Client: The target is the bacterial HTH-type transcriptional regulator CymR: MKLTLRGYYAILALTTLARNLGQENQTRLEEIAEQHPIPETFLLQIFQTLKRSGLIQSKRGAHGGFQLARSPESIRLSEIIESVEGEILPSPMNERGEGAGLNDTCSALDSFWKELRDRVKEVFDSYSLADVTERVHNRKEPMYYI

The starting design is a 63-residue minibinder: SNEAEEYMEQGFYMTVDEFVDMLIDFREDGREFSEEKIERYAEEYGMDEEEIEEVIEDFFADQ

The two are predicted to dock like this:
Amino acid sequence: MKLTLRGYYAILALTTLARNLGQENQTRLEEIAEQHPIPETFLLQIFQTLKRSGLIQSKRGAHGGFQLARSPESIRLSEIIESVEGEILPSPMNERGEGAGLNDTCSALDSFWKELRDRVKEVFDSYSLADVTERVHNRKEPMYYI
Amino acid sequence: SNEAEEYMEQGFYMTVDEFVDMLIDFREDGREFSEEKIERYAEEYGMDEEEIEEVIEDFFADQ
């Protein structure tokens, strides 16, 4: 897995939505693009993906915006990454289906690879969007990489 | 093209059809897109005049 600009921008956008949960339930796309140097078309693509994954909702109207579909505490970092970047450490044997059936050594390697992937995913699962938002909100470093 | 490879590396490549489908998905949620707004988005993405006309035509024809 490689974290691309797509993943970075998705995290920036979601932490912005999480920070704005107070008195206001919606954030306009233009507001995010002003706070972070992200092209609006890239934000649209990210938000389409996040909406389809059930992480955000789009609201109707001329002043419509976006909001989190679930609490930041319930959204796992693994969920965010896999929504926008794809499966973390996918098996190279994905095309072979159930266990491939080549031999016992291949089956054992597939099981070990899955075990390793599950442990890496568990690290990402240990952080919520709330955890990430708190870490970046309480820092004074600007969030404008690239 | 070179631009398409850069967008794929960054994770943002879309065909014209995918771009139109994205705009339609948001319209179904009740968001409004003026022709001027769509043109600006397509220009920002790097589409040429023919592609922009196709995006606008297809977006409004789908109503």

What is the site like?

Consultant: It is mostly helical. The binder's Phe12 lies against the target's Leu5, Arg6, Tyr9, Phe42, Gln45 and Ile46. The binder's second helix sets Met22 and Phe26 against target Leu44 and Gln48, while its Asp25 and Asp29 pair with target Arg52 and Lys51. Its third helix meets target Glu40 and Thr41. All structures and binding effects here are computed, not measured.

Client: With that design as the template, what do G11Q, F12D and F26W do together?

Consultant: Predicted stability is about unchanged. Binder positions 11 and 12 lose their steady contacts, including hydrogen bonds to target Arg6 and Gln45. Trp26 keeps the old phenylalanine's contacts, reaches target Lys51 and hydrogen-bonds to the backbone of target Leu44. Gains there may offset losses in the loop. The template stays.

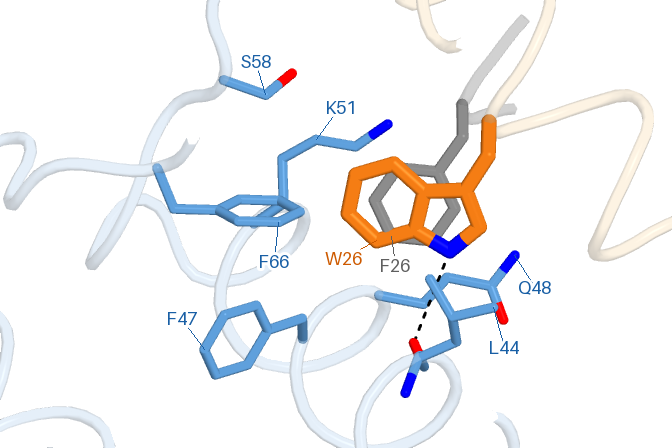
F26W beside target Leu44, Phe47, Gln48, Lys51 and Phe66, with the old side chain gray, the new one orange and target residues blue. These views use one predicted model apiece and draw its polar contacts as dashes; the text counts only contacts that most of the models share.

Client: What about D25E, in the second helix?

Consultant: It leaves the predicted stability much as it is. Like aspartate, glutamate hydrogen-bonds to target Gln48 and forms a salt bridge with Arg52. Its extra length also reaches Lys51, to no evident benefit, and the template keeps Asp25.

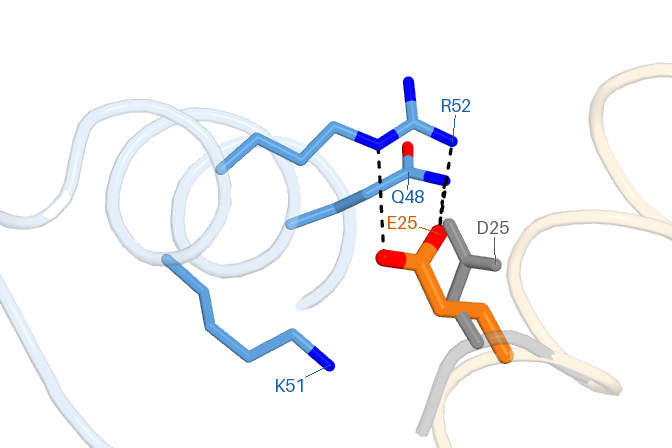
D25E with target Gln48, Lys51 and Arg52.

Client: And F12Q, M22W and D25T?

Consultant: This mutant is predicted to destabilize the complex severely. No reliable binding arrangement emerges. It makes a hydrophobic loop residue polar, adds bulk where Met22 fits against target Leu44, Gln45 and Gln48, and removes the charge facing target Arg52. Any of these could contribute.

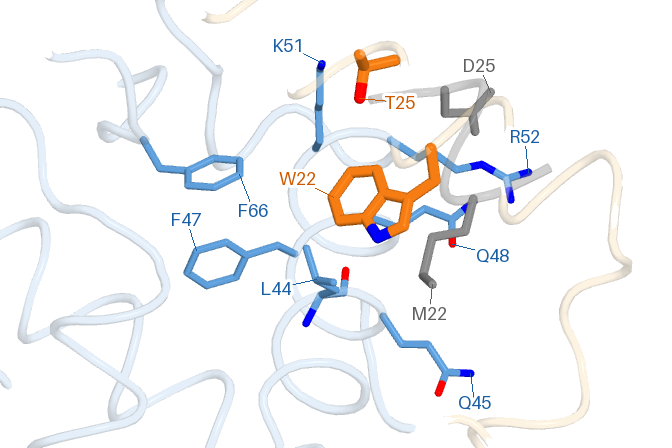
M22W and D25T near target Leu44, Gln45, Gln48 and Arg52.

Client: How does R31I fare?

Consultant: The prediction is essentially level with the template. In this binder loop, arginine rests on target Phe66, and isoleucine touches both Phe66 and Ser58, while a few contacts elsewhere lapse. The positive charge seems dispensable, but the template is unchanged.

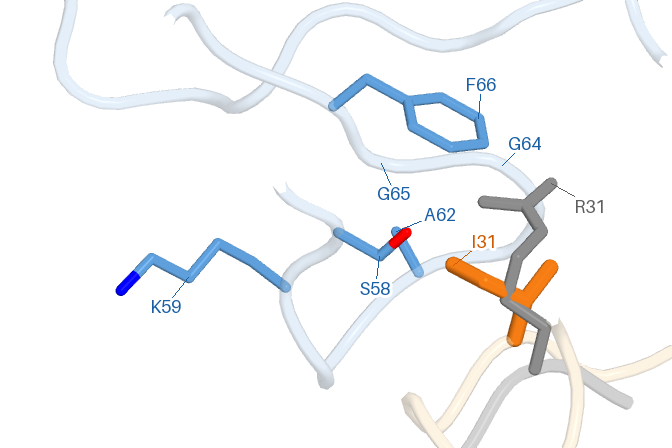
R31I with target Ser58 and Phe66.

Client: What happens with F12K, G30S and E44P?

Consultant: A large destabilization is predicted. The binder has no dependable placement, so there are no new contacts to read. Lysine brings positive charge near target Arg6, and serine restricts a flexible loop. Proline could distort the third helix, where the binder's Glu44 hydrogen-bonds to target Glu40 and Thr41. These possibilities cannot be separated.

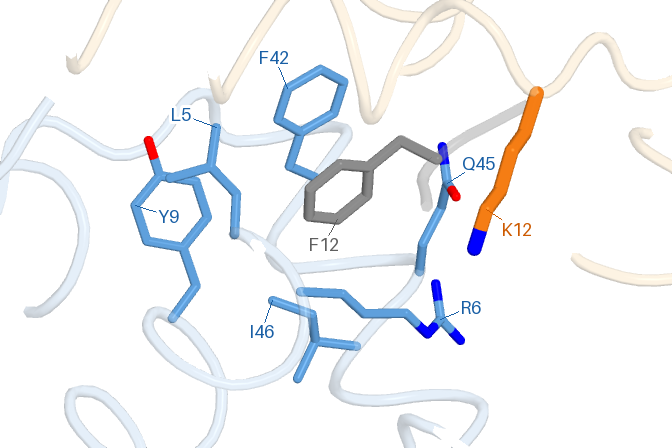
F12K, laid onto the earlier design's pose, with target Leu5, Arg6, Tyr9, Phe42, Gln45 and Ile46.

Client: What about Q10N, E18Q and F26Y?

Consultant: Together they are predicted to stabilize the complex, and this mutant becomes the template. Asn10 lies against target Leu5 as glutamine does, and position 18 has no steady contact either way. Tyr26 stays against target Leu44 and Phe66 and adds hydrogen bonds to the backbone of Leu44 and Gln48. The binder's Glu28 also gains a backbone hydrogen bond with target Arg60. Tyrosine's mix of ring and hydroxyl is a plausible explanation, though no mutation is isolated.

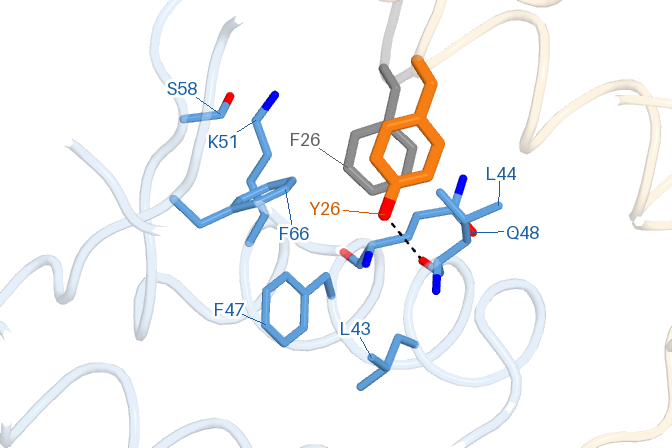
F26Y among target Leu44, Phe47, Gln48 and Phe66.

Client: On that template, what do Y7F, E44Y and Y45L do?

Consultant: They are predicted to destabilize the complex greatly. No trustworthy docked structure results. In the template, binder Tyr7 touches target Phe42, while binder Glu44 and Tyr45 only graze the area around target Thr41. Such light contacts do not explain so large a loss.

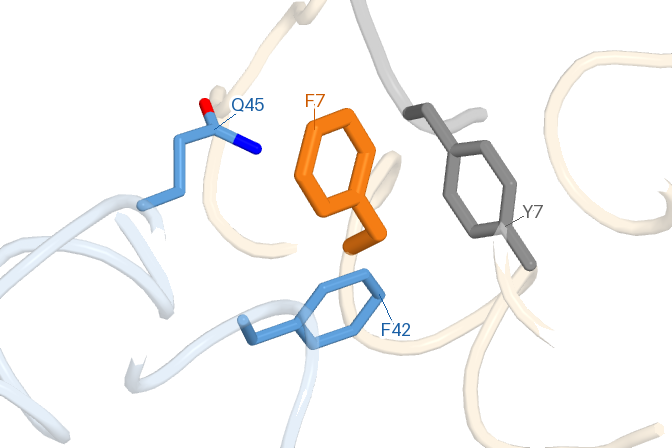
Y7F, placed on the earlier design's pose, with target Phe42 and Gln45.

Client: And E28I by itself?

Consultant: It is predicted to destabilize the complex. The backbone hydrogen bond to target Arg60 survives, so the contacts give no reason. Perhaps the acid suits this positively charged neighborhood, or the branched isoleucine suits the binder's helix less well.

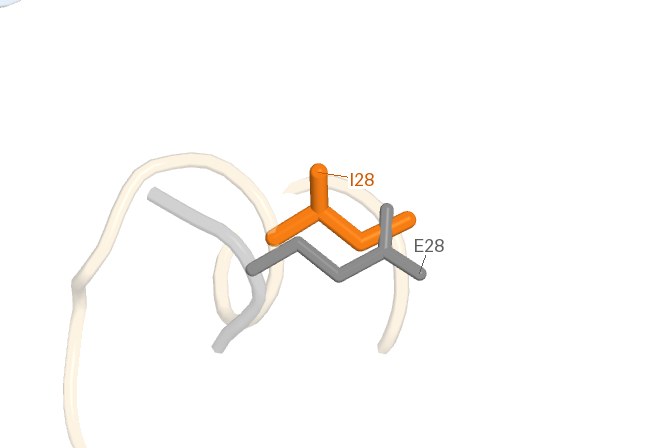
E28I, with no target residue close enough to be drawn.

Client: What about E9L, E28W and Y45W?

Consultant: Here the prediction is a less stable complex. Binder Trp45 covers target Thr41, Phe42 and Gln45 more fully than tyrosine, and Trp28 keeps the backbone bond to target Arg60. However, Leu9 has no steady contact, and binder Asn10 leaves target Leu5. Losing Glu28 may matter again, but the mutations act together, and the template stays.

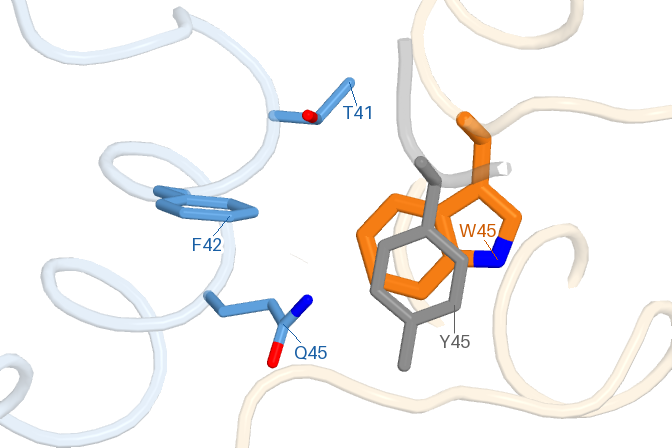
Y45W with target Thr41, Phe42 and Gln45.

Client: What does D29Y do?

Consultant: The mutation is predicted to destabilize the complex. Asp29 forms a salt bridge with target Lys51. Tyrosine lies against that lysine and makes a backbone hydrogen bond with target Gly61, but cannot supply the opposite charge. Binder Tyr26 also loses touch with target Phe66.

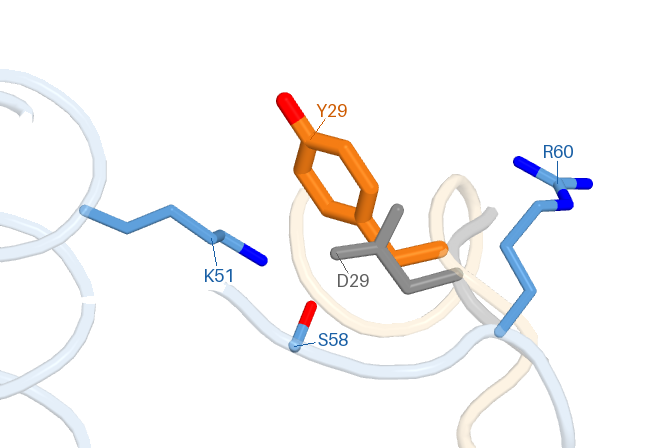
D29Y near target Lys51, Ser58 and Arg60.

Client: And D29G?

Consultant: Destabilization is predicted here too. Glycine makes the same backbone bond to target Gly61 and likewise lacks the bridge to Lys51. With a large and a tiny replacement both losing ground, the missing charge is the likely cause. Asp29 remains.

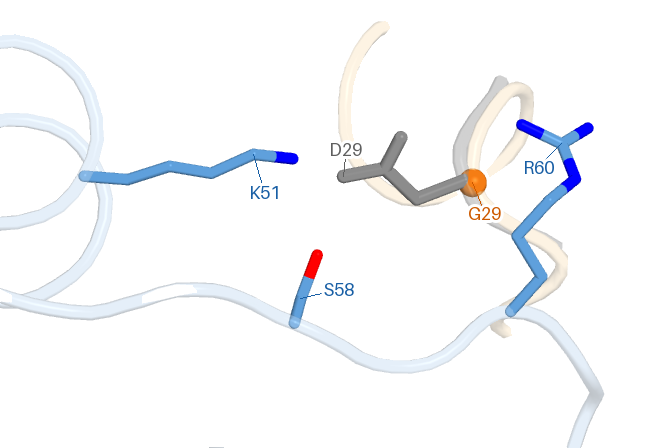
D29G near target Lys51, Ser58 and Arg60.

Client: How about Y45R, in the third helix?

Consultant: It is predicted to stabilize the complex and joins the template. Where tyrosine only brushes target Thr41 and Gln45, arginine hydrogen-bonds to both side chains and to the backbone of Thr41. A long, flexible hydrogen-bond donor appears to suit this polar patch. Binder Asn10 also gains a bond to the backbone of target Leu5.

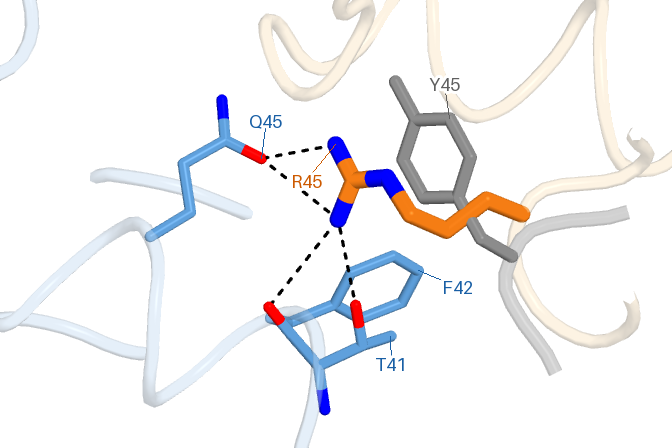
Y45R with target Thr41, Phe42 and Gln45.

Client: What follows from Y26S?

Consultant: The complex is predicted to be destabilized. Serine still touches target Leu44 and hydrogen-bonds to Gln48, but tyrosine's bonds to their backbone disappear. So do the backbone bonds from binder Asp29 and Gly30 to target Gly61 and Ala62. A hydroxyl seems insufficient without the ring to fill the space and position it, so Tyr26 stays.

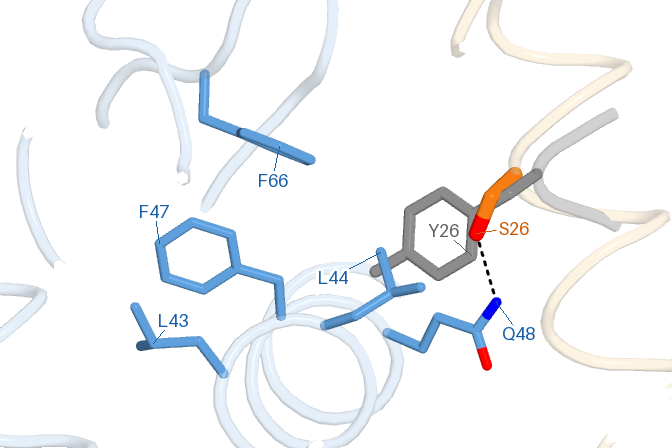
Y26S among target Leu44, Phe47, Gln48 and Phe66.

Client: And F19N?

Consultant: It is predicted to destabilize the complex sharply. The model finds no convincing bound position. Binder Phe19 hardly reaches target Thr41, so direct contact cannot account for this. It may instead belong to the hydrophobic core that holds the binder's helices together.

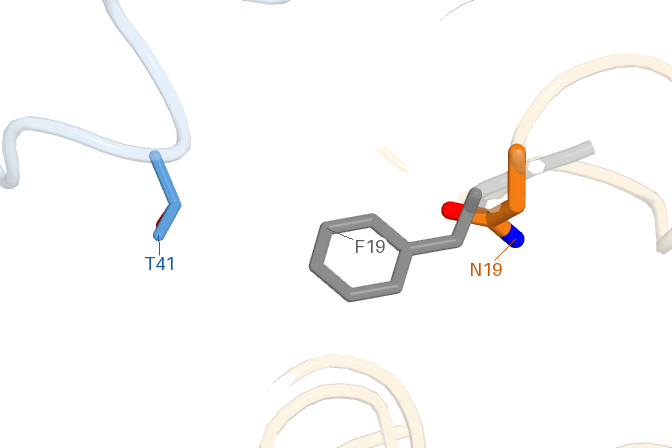
F19N with target Thr41.

Client: What about F12L?

Consultant: Leucine is predicted to stabilize the complex, giving a new template. It keeps phenylalanine's contacts with target Leu5, Arg6 and Phe42, gives up Tyr9 and Ile46, and restores the backbone hydrogen bond to Gln45 seen in the starting design. Binder Asn10 adds a backbone bond with target Arg6. The smaller side chain may let the loop settle more favorably.

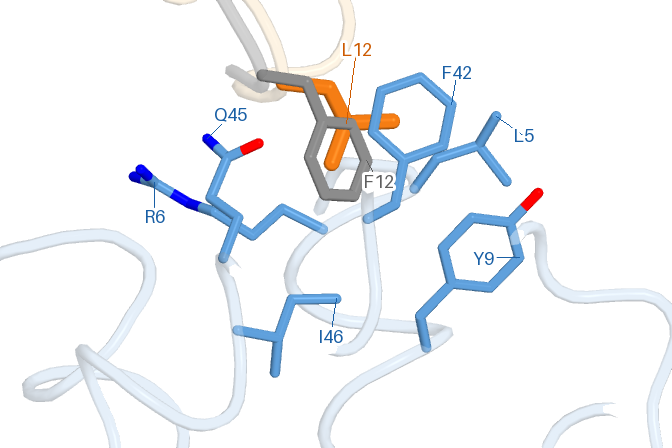
F12L among target Leu5, Arg6, Tyr9, Phe42, Gln45 and Ile46.

Client: And L12M?

Consultant: That is predicted to destabilize the complex. Methionine touches target Arg6, Phe42, Gln45 and Ile46, but loses Leu5 and the hydrogen bond to Gln45. Binder Asn10 also loses its bond to the backbone of target Leu5. Leucine's compact, branched shape seems to fit better, and it is retained.

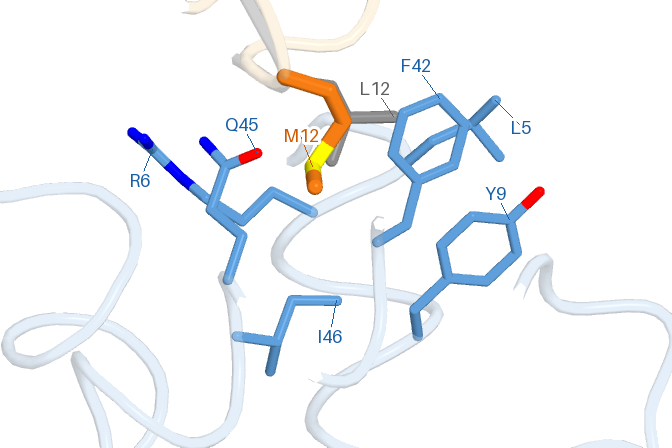
L12M among target Leu5, Arg6, Phe42, Gln45 and Ile46.

Client: Which design is best overall?

Consultant: The template carrying Q10N, F12L, E18Q, F26Y and Y45R. Its complex is predicted to be far more stable than the starting one, with a confidently modelled interface.

Its sequence is: SNEAEEYMENGLYMTVDQFVDMLIDYREDGREFSEEKIERYAEERGMDEEEIEEVIEDFFADQ

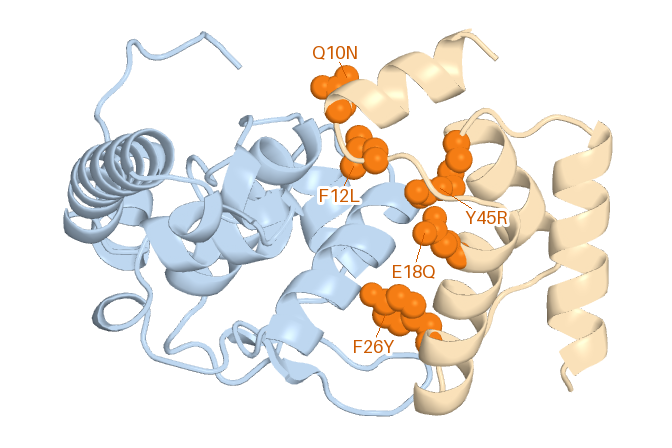
The whole final complex, with the target pale blue, the binder pale orange and side chains that differ from the start as orange spheres.

Client: So what does this target want from a binder?

Consultant: The predictions favor hydrophobic contacts surrounded by well-placed polar ones. At binder position 12, against target Leu5, Arg6 and Phe42, they prefer leucine to phenylalanine or methionine, with Asn10 and Gly11 hydrogen-bonding alongside. Against target Leu44 and Gln48, the best design uses Met22 and an aromatic residue at 26 that can also donate a hydrogen bond. Target Lys51, Arg52 and Arg60 are met by acids: aspartate at binder position 29 and either aspartate or glutamate at 25. Around target Glu40, Thr41 and Gln45, binder Tyr41 and Arg45 supply hydrogen bonds, with the arginine favored over tyrosine at 45.

The predictions argue against removing the charge at binder position 29, shrinking 26 to serine, replacing Glu28 with a hydrophobic residue or making Phe19 polar. They also caution against choosing by contacts alone, since a side chain that scarcely meets the target can still be important to the modelled complex.